Scientist: A phenylalanine on a target helix meets four binder side chains at this site. The target is a DUF306 domain-containing protein from Corynebacterium, and the design is an 81-residue minibinder.

Target sequence: MRTPVRGTGVVTVLVTSALLLTACGDDDRAPADVTDIRWQVTAVGDASFAAAAQARTWLALGANSFTGSSGCVQFTGTLDWSGSGDSATVTFSDIATRTDGSCIPGDEFNAGQITDLLDDGPLRWTYNDANTLRHLRLWVDGDPSNGISFAG

Starting binder: SFVIQFINYAARQLRSAKENGEDADEVIKQFADSVGDKEQLRKALKEAAKDMDGEEAEKKKRLLEAILDADAEKFEEVLNQ

Backbone model:
Amino acid sequence: MRTPVRGTGVVTVLVTSALLLTACGDDDRAPADVTDIRWQVTAVGDASFAAAAQARTWLALGANSFTGSSGCVQFTGTLDWSGSGDSATVTFSDIATRTDGSCIPGDEFNAGQITDLLDDGPLRWTYNDANTLRHLRLWVDGDPSNGISFAG
Amino acid sequence: SFVIQFINYAARQLRSAKENGEDADEVIKQFADSVGDKEQLRKALKEAAKDMDGEEAEKKKRLLEAILDADAEKFEEVLNQ
């Protein structure tokens, strides 16, 4: 007998898991845990945001585009996810802003700080989902204090 | 640096509020209320000020403290020194 079927069994789960991983790894490289979430900005650079500022400042990251807001200022643009693991980056481009509605002090300042950092070329990023709270951080490679932190 | 730009922007907004008859104490309070960690911002200013002369560094420190205290009158006094 070549191989006894009783002792070996069919590992259907293995094949399914491998196919799902391979199919999800196409050219977008968009991380499913990070995309399609409304990320509230909690800090820019060395400045933590109070709850009132966090409520007004957010990004939503897609596979190829992003949107966001700093109160009266709306952002849109293009993004490109690249690499994997410790070399993963995201690059923002074609960043456009539009003022919509009434501004409070700080809306335009925070918009400028956010968009200037996003426009700094490829950003490193990390995601942490411990303790039911999601955290995202983006930063300029080699300059970890030059970054944006989020809660989702 | 964020903290230096923050101070400069607050100065512009307070000047605009004065020119437009707006409540400067309410404007500066909104800046103060946007800060989540005041000590982190103080440390950031200390770091940014290392390359300044002592008078400029002290003026920036007093301006930041006026923002964090939501004290528009004090901010204006220091700004005009």

Colleague: All structures and effects here come from computation rather than experiment. Each mutant is compared with the parent sequence, the best binder so far.

Scientist: Take G36Y with D37H. In a binder loop, G36 makes a backbone-to-backbone hydrogen bond with target S48, which D37 grazes. Does this mutant hold on more tightly?

Colleague: Seemingly not; its predicted grip loosens greatly. No reliable binding arrangement emerges. The loop may need glycine's flexibility, but either mutation could be responsible.

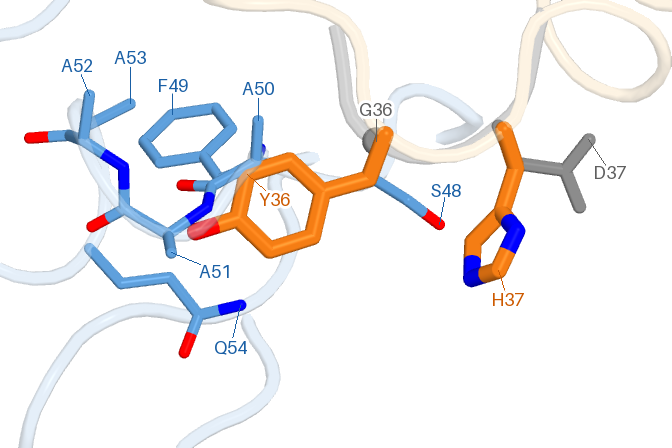
G36Y and D37H overlaid on the parent pose near target S48 to Q54, with old side chains gray, new ones orange and target residues blue. These views use one predicted model apiece and draw its polar contacts as dashes; the text counts only contacts that most of the models share.

Scientist: Binder Y9, in helix 1, rests against that phenylalanine, target F109. Does Y9F raise, lower or preserve binding?

Colleague: Lowers it, in the prediction. The ring still meets F109, so the contacts don't explain the hydroxyl's apparent value.

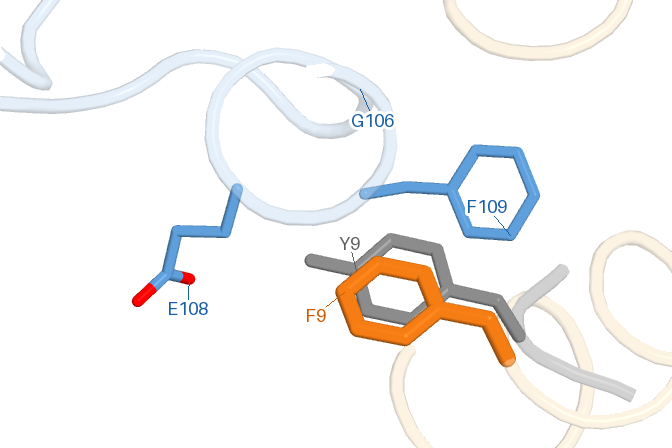
Y9F beside target G106, E108 and F109.

Scientist: V35, in the binder loop, only brushes target S48 and A50. Verdict on V35A?

Colleague: Predicted to be highly detrimental. The binder has no dependable placement, perhaps because valine supports the loop's shape.

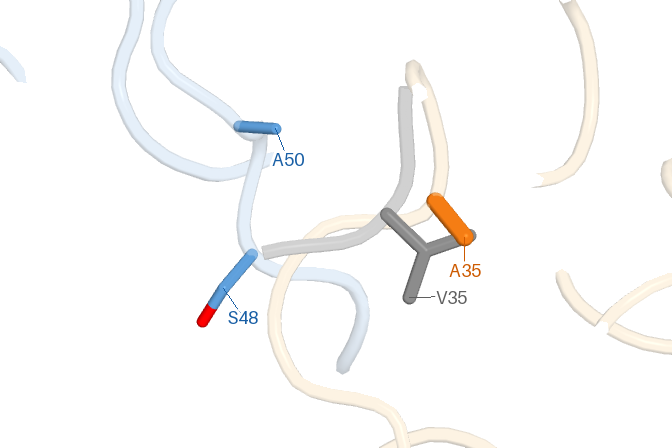
V35A overlaid on the parent pose near target S48 and A50.

Scientist: Binder F2, in helix 1, lies against target V44, A47, F109 and Q113. What is your best estimate for F2Y?

Colleague: It strengthens binding greatly, by this estimate, and joins the parent sequence. Tyrosine keeps those contacts, reaches target F49 and hydrogen-bonds to target N110. Its hydroxyl probably supplies a polar partner while the ring preserves the packing.

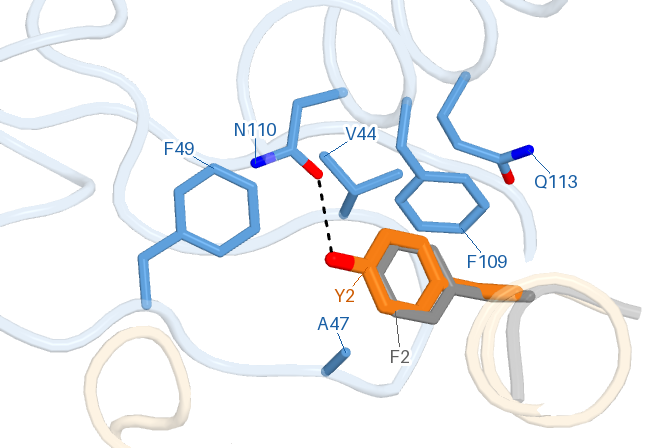
F2Y among target V44, A47, F49, F109, N110 and Q113.

Scientist: Binder K43, in helix 3, has no lasting target contact. Does the K43E mutant hold on more tightly?

Colleague: Seemingly not; its modelled grip stays similar, and the parent sequence keeps lysine. Glutamate makes no steady contact either, which may be why reversing the charge matters little.

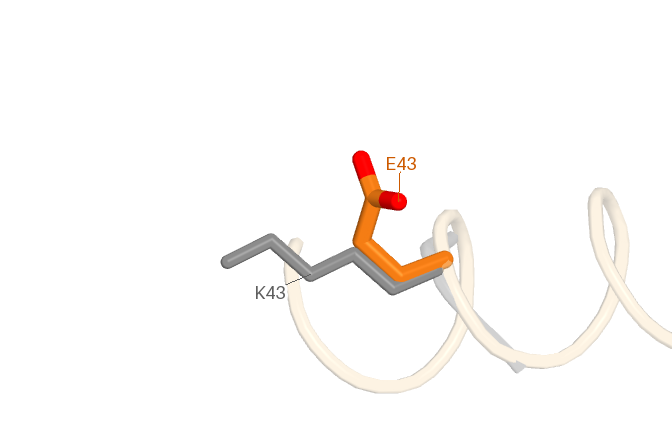
K43E, with no target residue close enough to draw.

Scientist: Binder F31, in helix 2, sits against target P105. Does F31N raise, lower or preserve binding?

Colleague: Lowers it sharply, as computed. Asparagine scarcely reaches the proline, whose nonpolar ring probably prefers a broad aromatic face.

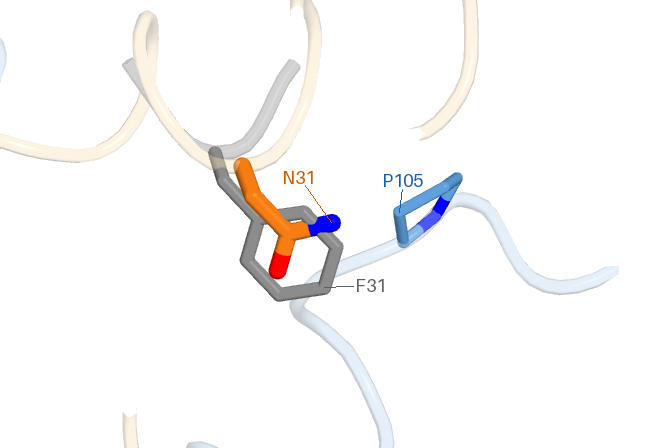
F31N beside target P105.

Scientist: Binder Y2 bonds to target N110 amid its ring contacts, and binder G36 bonds to target S48. Verdict on Y2H with G36I?

Colleague: Very detrimental, by prediction, with no trustworthy pose. Histidine may fill the site poorly and isoleucine may strain the loop, but their effects aren't separated.

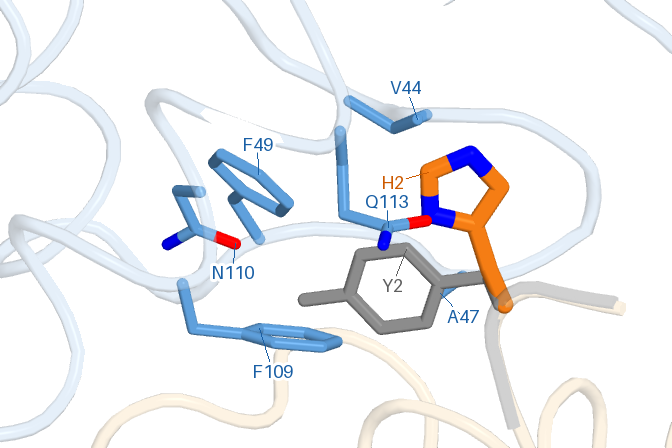
Y2H overlaid on the parent pose near target V44, A47, F49, F109, N110 and Q113.

Scientist: Binder Q5, in helix 1, touches target F109 and hydrogen-bonds to target Q113. Could you estimate whether Q5N strengthens, weakens or preserves binding?

Colleague: Strengthens, by this estimate, so it is carried forward. Both contacts persist, and binder Q30 now meets target I104. The shorter amide may let the helices settle differently.

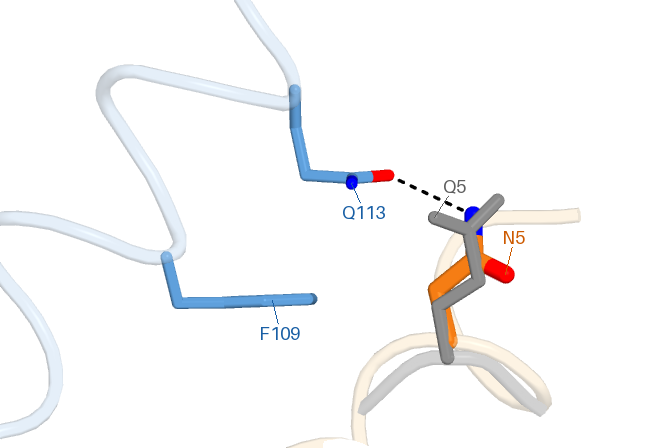
Q5N beside target F109 and Q113.

Scientist: Binder Q40, in helix 3, now lies against target D46, hydrogen-bonding to its backbone and to target S48. Does the Q40Y mutant hold on more tightly?

Colleague: Seemingly not; its computed grip is far looser. Tyrosine still touches D46, and binder A44 gains contact there, but both hydrogen bonds vanish. The ring probably cannot reproduce the amide's bonding geometry.

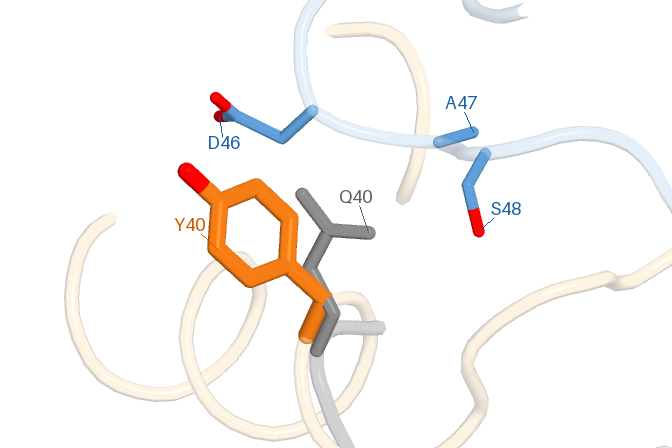
Q40Y beside target D46, A47 and S48.

Scientist: Binder Q30, in helix 2, contacts target I104 and P105. Does Q30F raise, lower or preserve binding?

Colleague: Lowers it greatly, in the model. Phenylalanine touches the same nonpolar pair, so the contacts leave the loss unexplained.

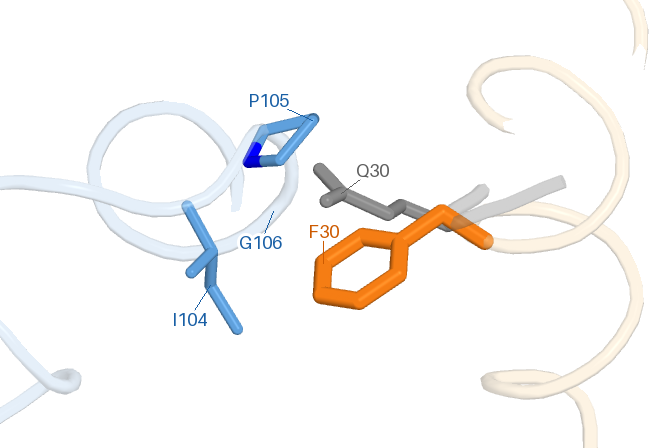
Q30F beside target I104, P105 and G106.

Scientist: Back to binder G36 and its backbone bond with target S48. Verdict on G36Q alone?

Colleague: Predicted to be strongly detrimental. Glutamine keeps that bond and adds packing against target S48, F49 and A50, while binder A44 meets target D46. However, binder D37 loses a backbone hydrogen bond to S48. A side chain here may distort the loop, which would fit both double mutants that replace this glycine.

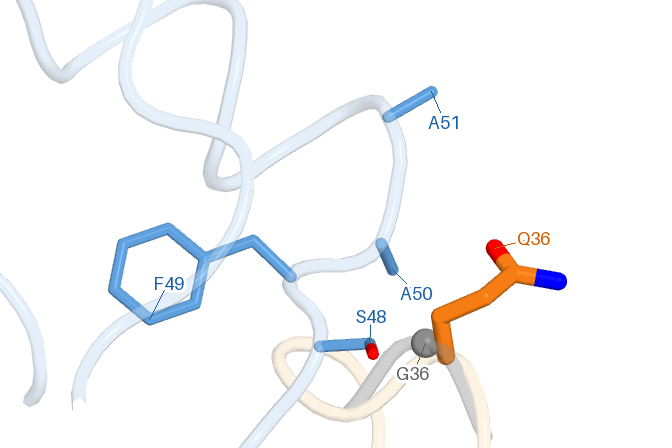
G36Q beside target S48, F49, A50 and A51.

Scientist: Binder N5 touches target F109 and bonds to target Q113, while binder F31 covers target P105. Your best estimate for N5E with F31I?

Colleague: Much weaker binding, by this estimate. Glutamate keeps its position's contacts, but isoleucine only skims the proline. Binder Y2 loses target V44, F49 and N110. Binder Y9 gains a bond to the target G106 backbone, and binder A44 touches target D46. This suggests a shifted binder, though neither mutation can be blamed alone.

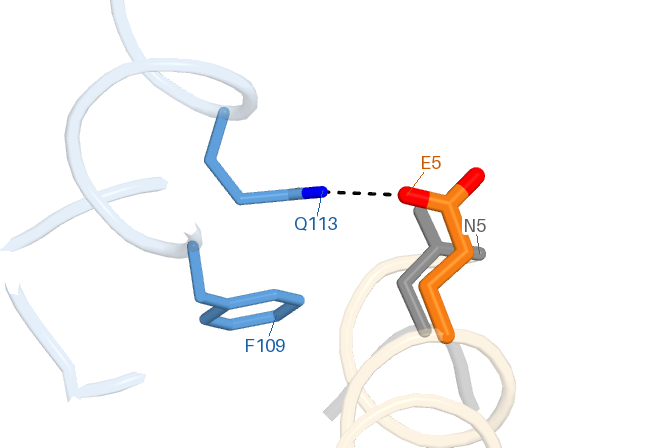
N5E beside target F109 and Q113.

Scientist: Binder Y2 spans target V44, A47, F49, F109 and Q113 and bonds to target N110. Does the Y2A mutant hold on more tightly?

Colleague: Seemingly not; its predicted grip loosens drastically. No convincing pose remains, probably because a methyl group cannot bridge the surface that the ring covers.

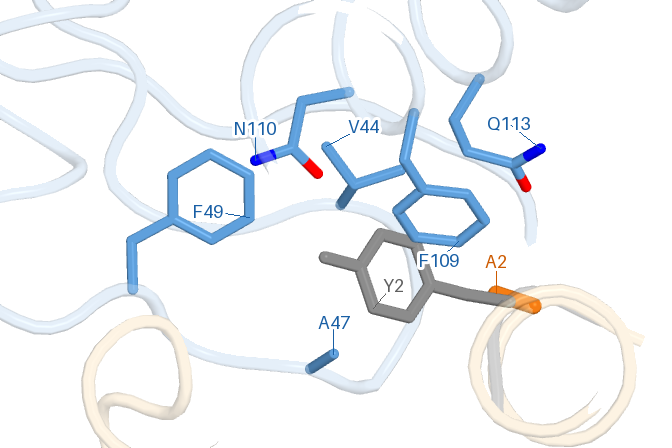
Y2A overlaid on the parent pose near target V44, A47, F49, F109, N110 and Q113.

Scientist: Return to binder Q40, which bonds to target D46 and S48. Does Q40S raise, lower or preserve binding?

Colleague: Lowers it, as modelled. Serine hardly contacts D46 and makes neither bond. Together with Q40Y, this suggests that both reach and an amide matter.

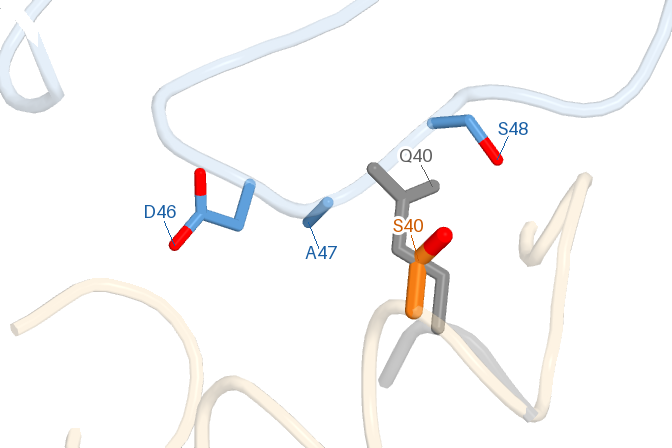
Q40S beside target D46, A47 and S48.

Scientist: Binder Y9 still leans on target F109. Verdict on Y9L?

Colleague: Severely detrimental, by prediction. The binder cannot be placed reliably. Since phenylalanine also falls short, hydrophobicity alone seems insufficient, and both ring and hydroxyl may contribute.

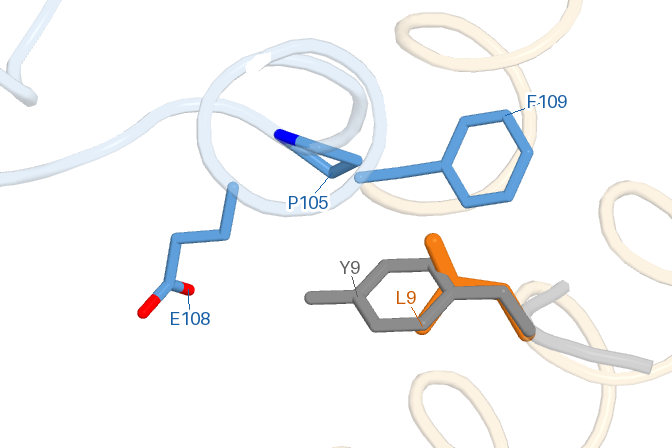
Y9L overlaid on the parent pose near target P105, E108 and F109.

Scientist: Binder Q13, in helix 1, grazes target P105, and binder S34, in helix 2, shares a backbone hydrogen bond with target A50. Could you estimate the effect of Q13S with S34Q?

Colleague: Binding strengthens, by this estimate, and both enter the parent sequence. Binder S13 has no steady contact, while Q34 keeps the backbone bond and adds a hydrogen bond to target N110. Binder Y2 loses target F49. Glutamine's longer reach may explain the gain, but neither mutation is tested alone.

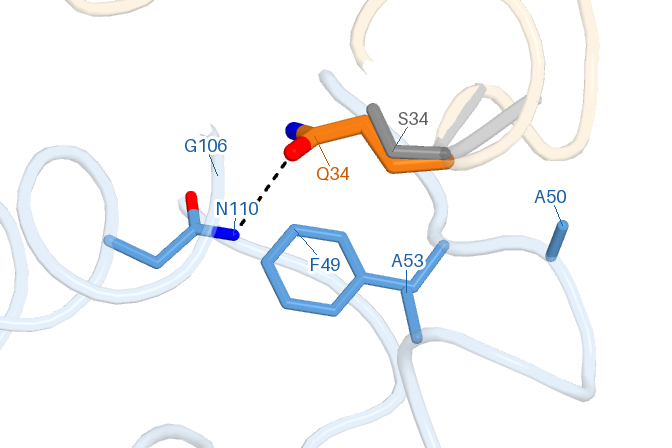
S34Q among target F49, A50, A53, G106 and N110.

Scientist: Which design comes out best overall?

Colleague: The one carrying F2Y, Q5N, Q13S and S34Q. It is predicted to bind far better than the start, with a confidently modelled interface.

Final binder: SYVINFINYAARSLRSAKENGEDADEVIKQFADQVGDKEQLRKALKEAAKDMDGEEAEKKKRLLEAILDADAEKFEEVLNQ

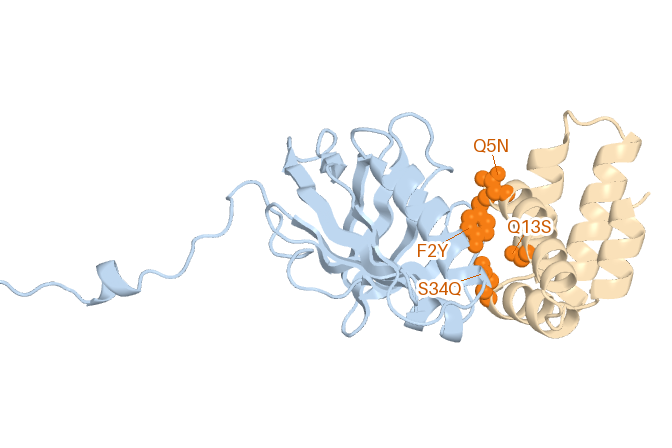
The final complex, with the target pale blue, the binder pale orange and side chains that differ from the start as orange spheres.

Scientist: So what does this target want from a binder?

Colleague: The predictions favor aromatic packing edged with hydrogen bonds. Around target F109, they favor tyrosine at binder positions 2 and 9, alongside binder F6, which is never varied. Binder Y2 also bonds to target N110, and a short amide at position 5 suits target Q113. Binder F31 and Q30 cover target P105, and glutamine at 34, favored together with serine at 13, offers N110 another partner.

Along the target loop from D46 to A50, they favor backbone hydrogen bonds, glycine at binder position 36, valine at 35 and a long amide at 40. They argue against shrinking the rings at 2, 9 and 31, replacing that glycine, or putting aromatics at 30 and 40.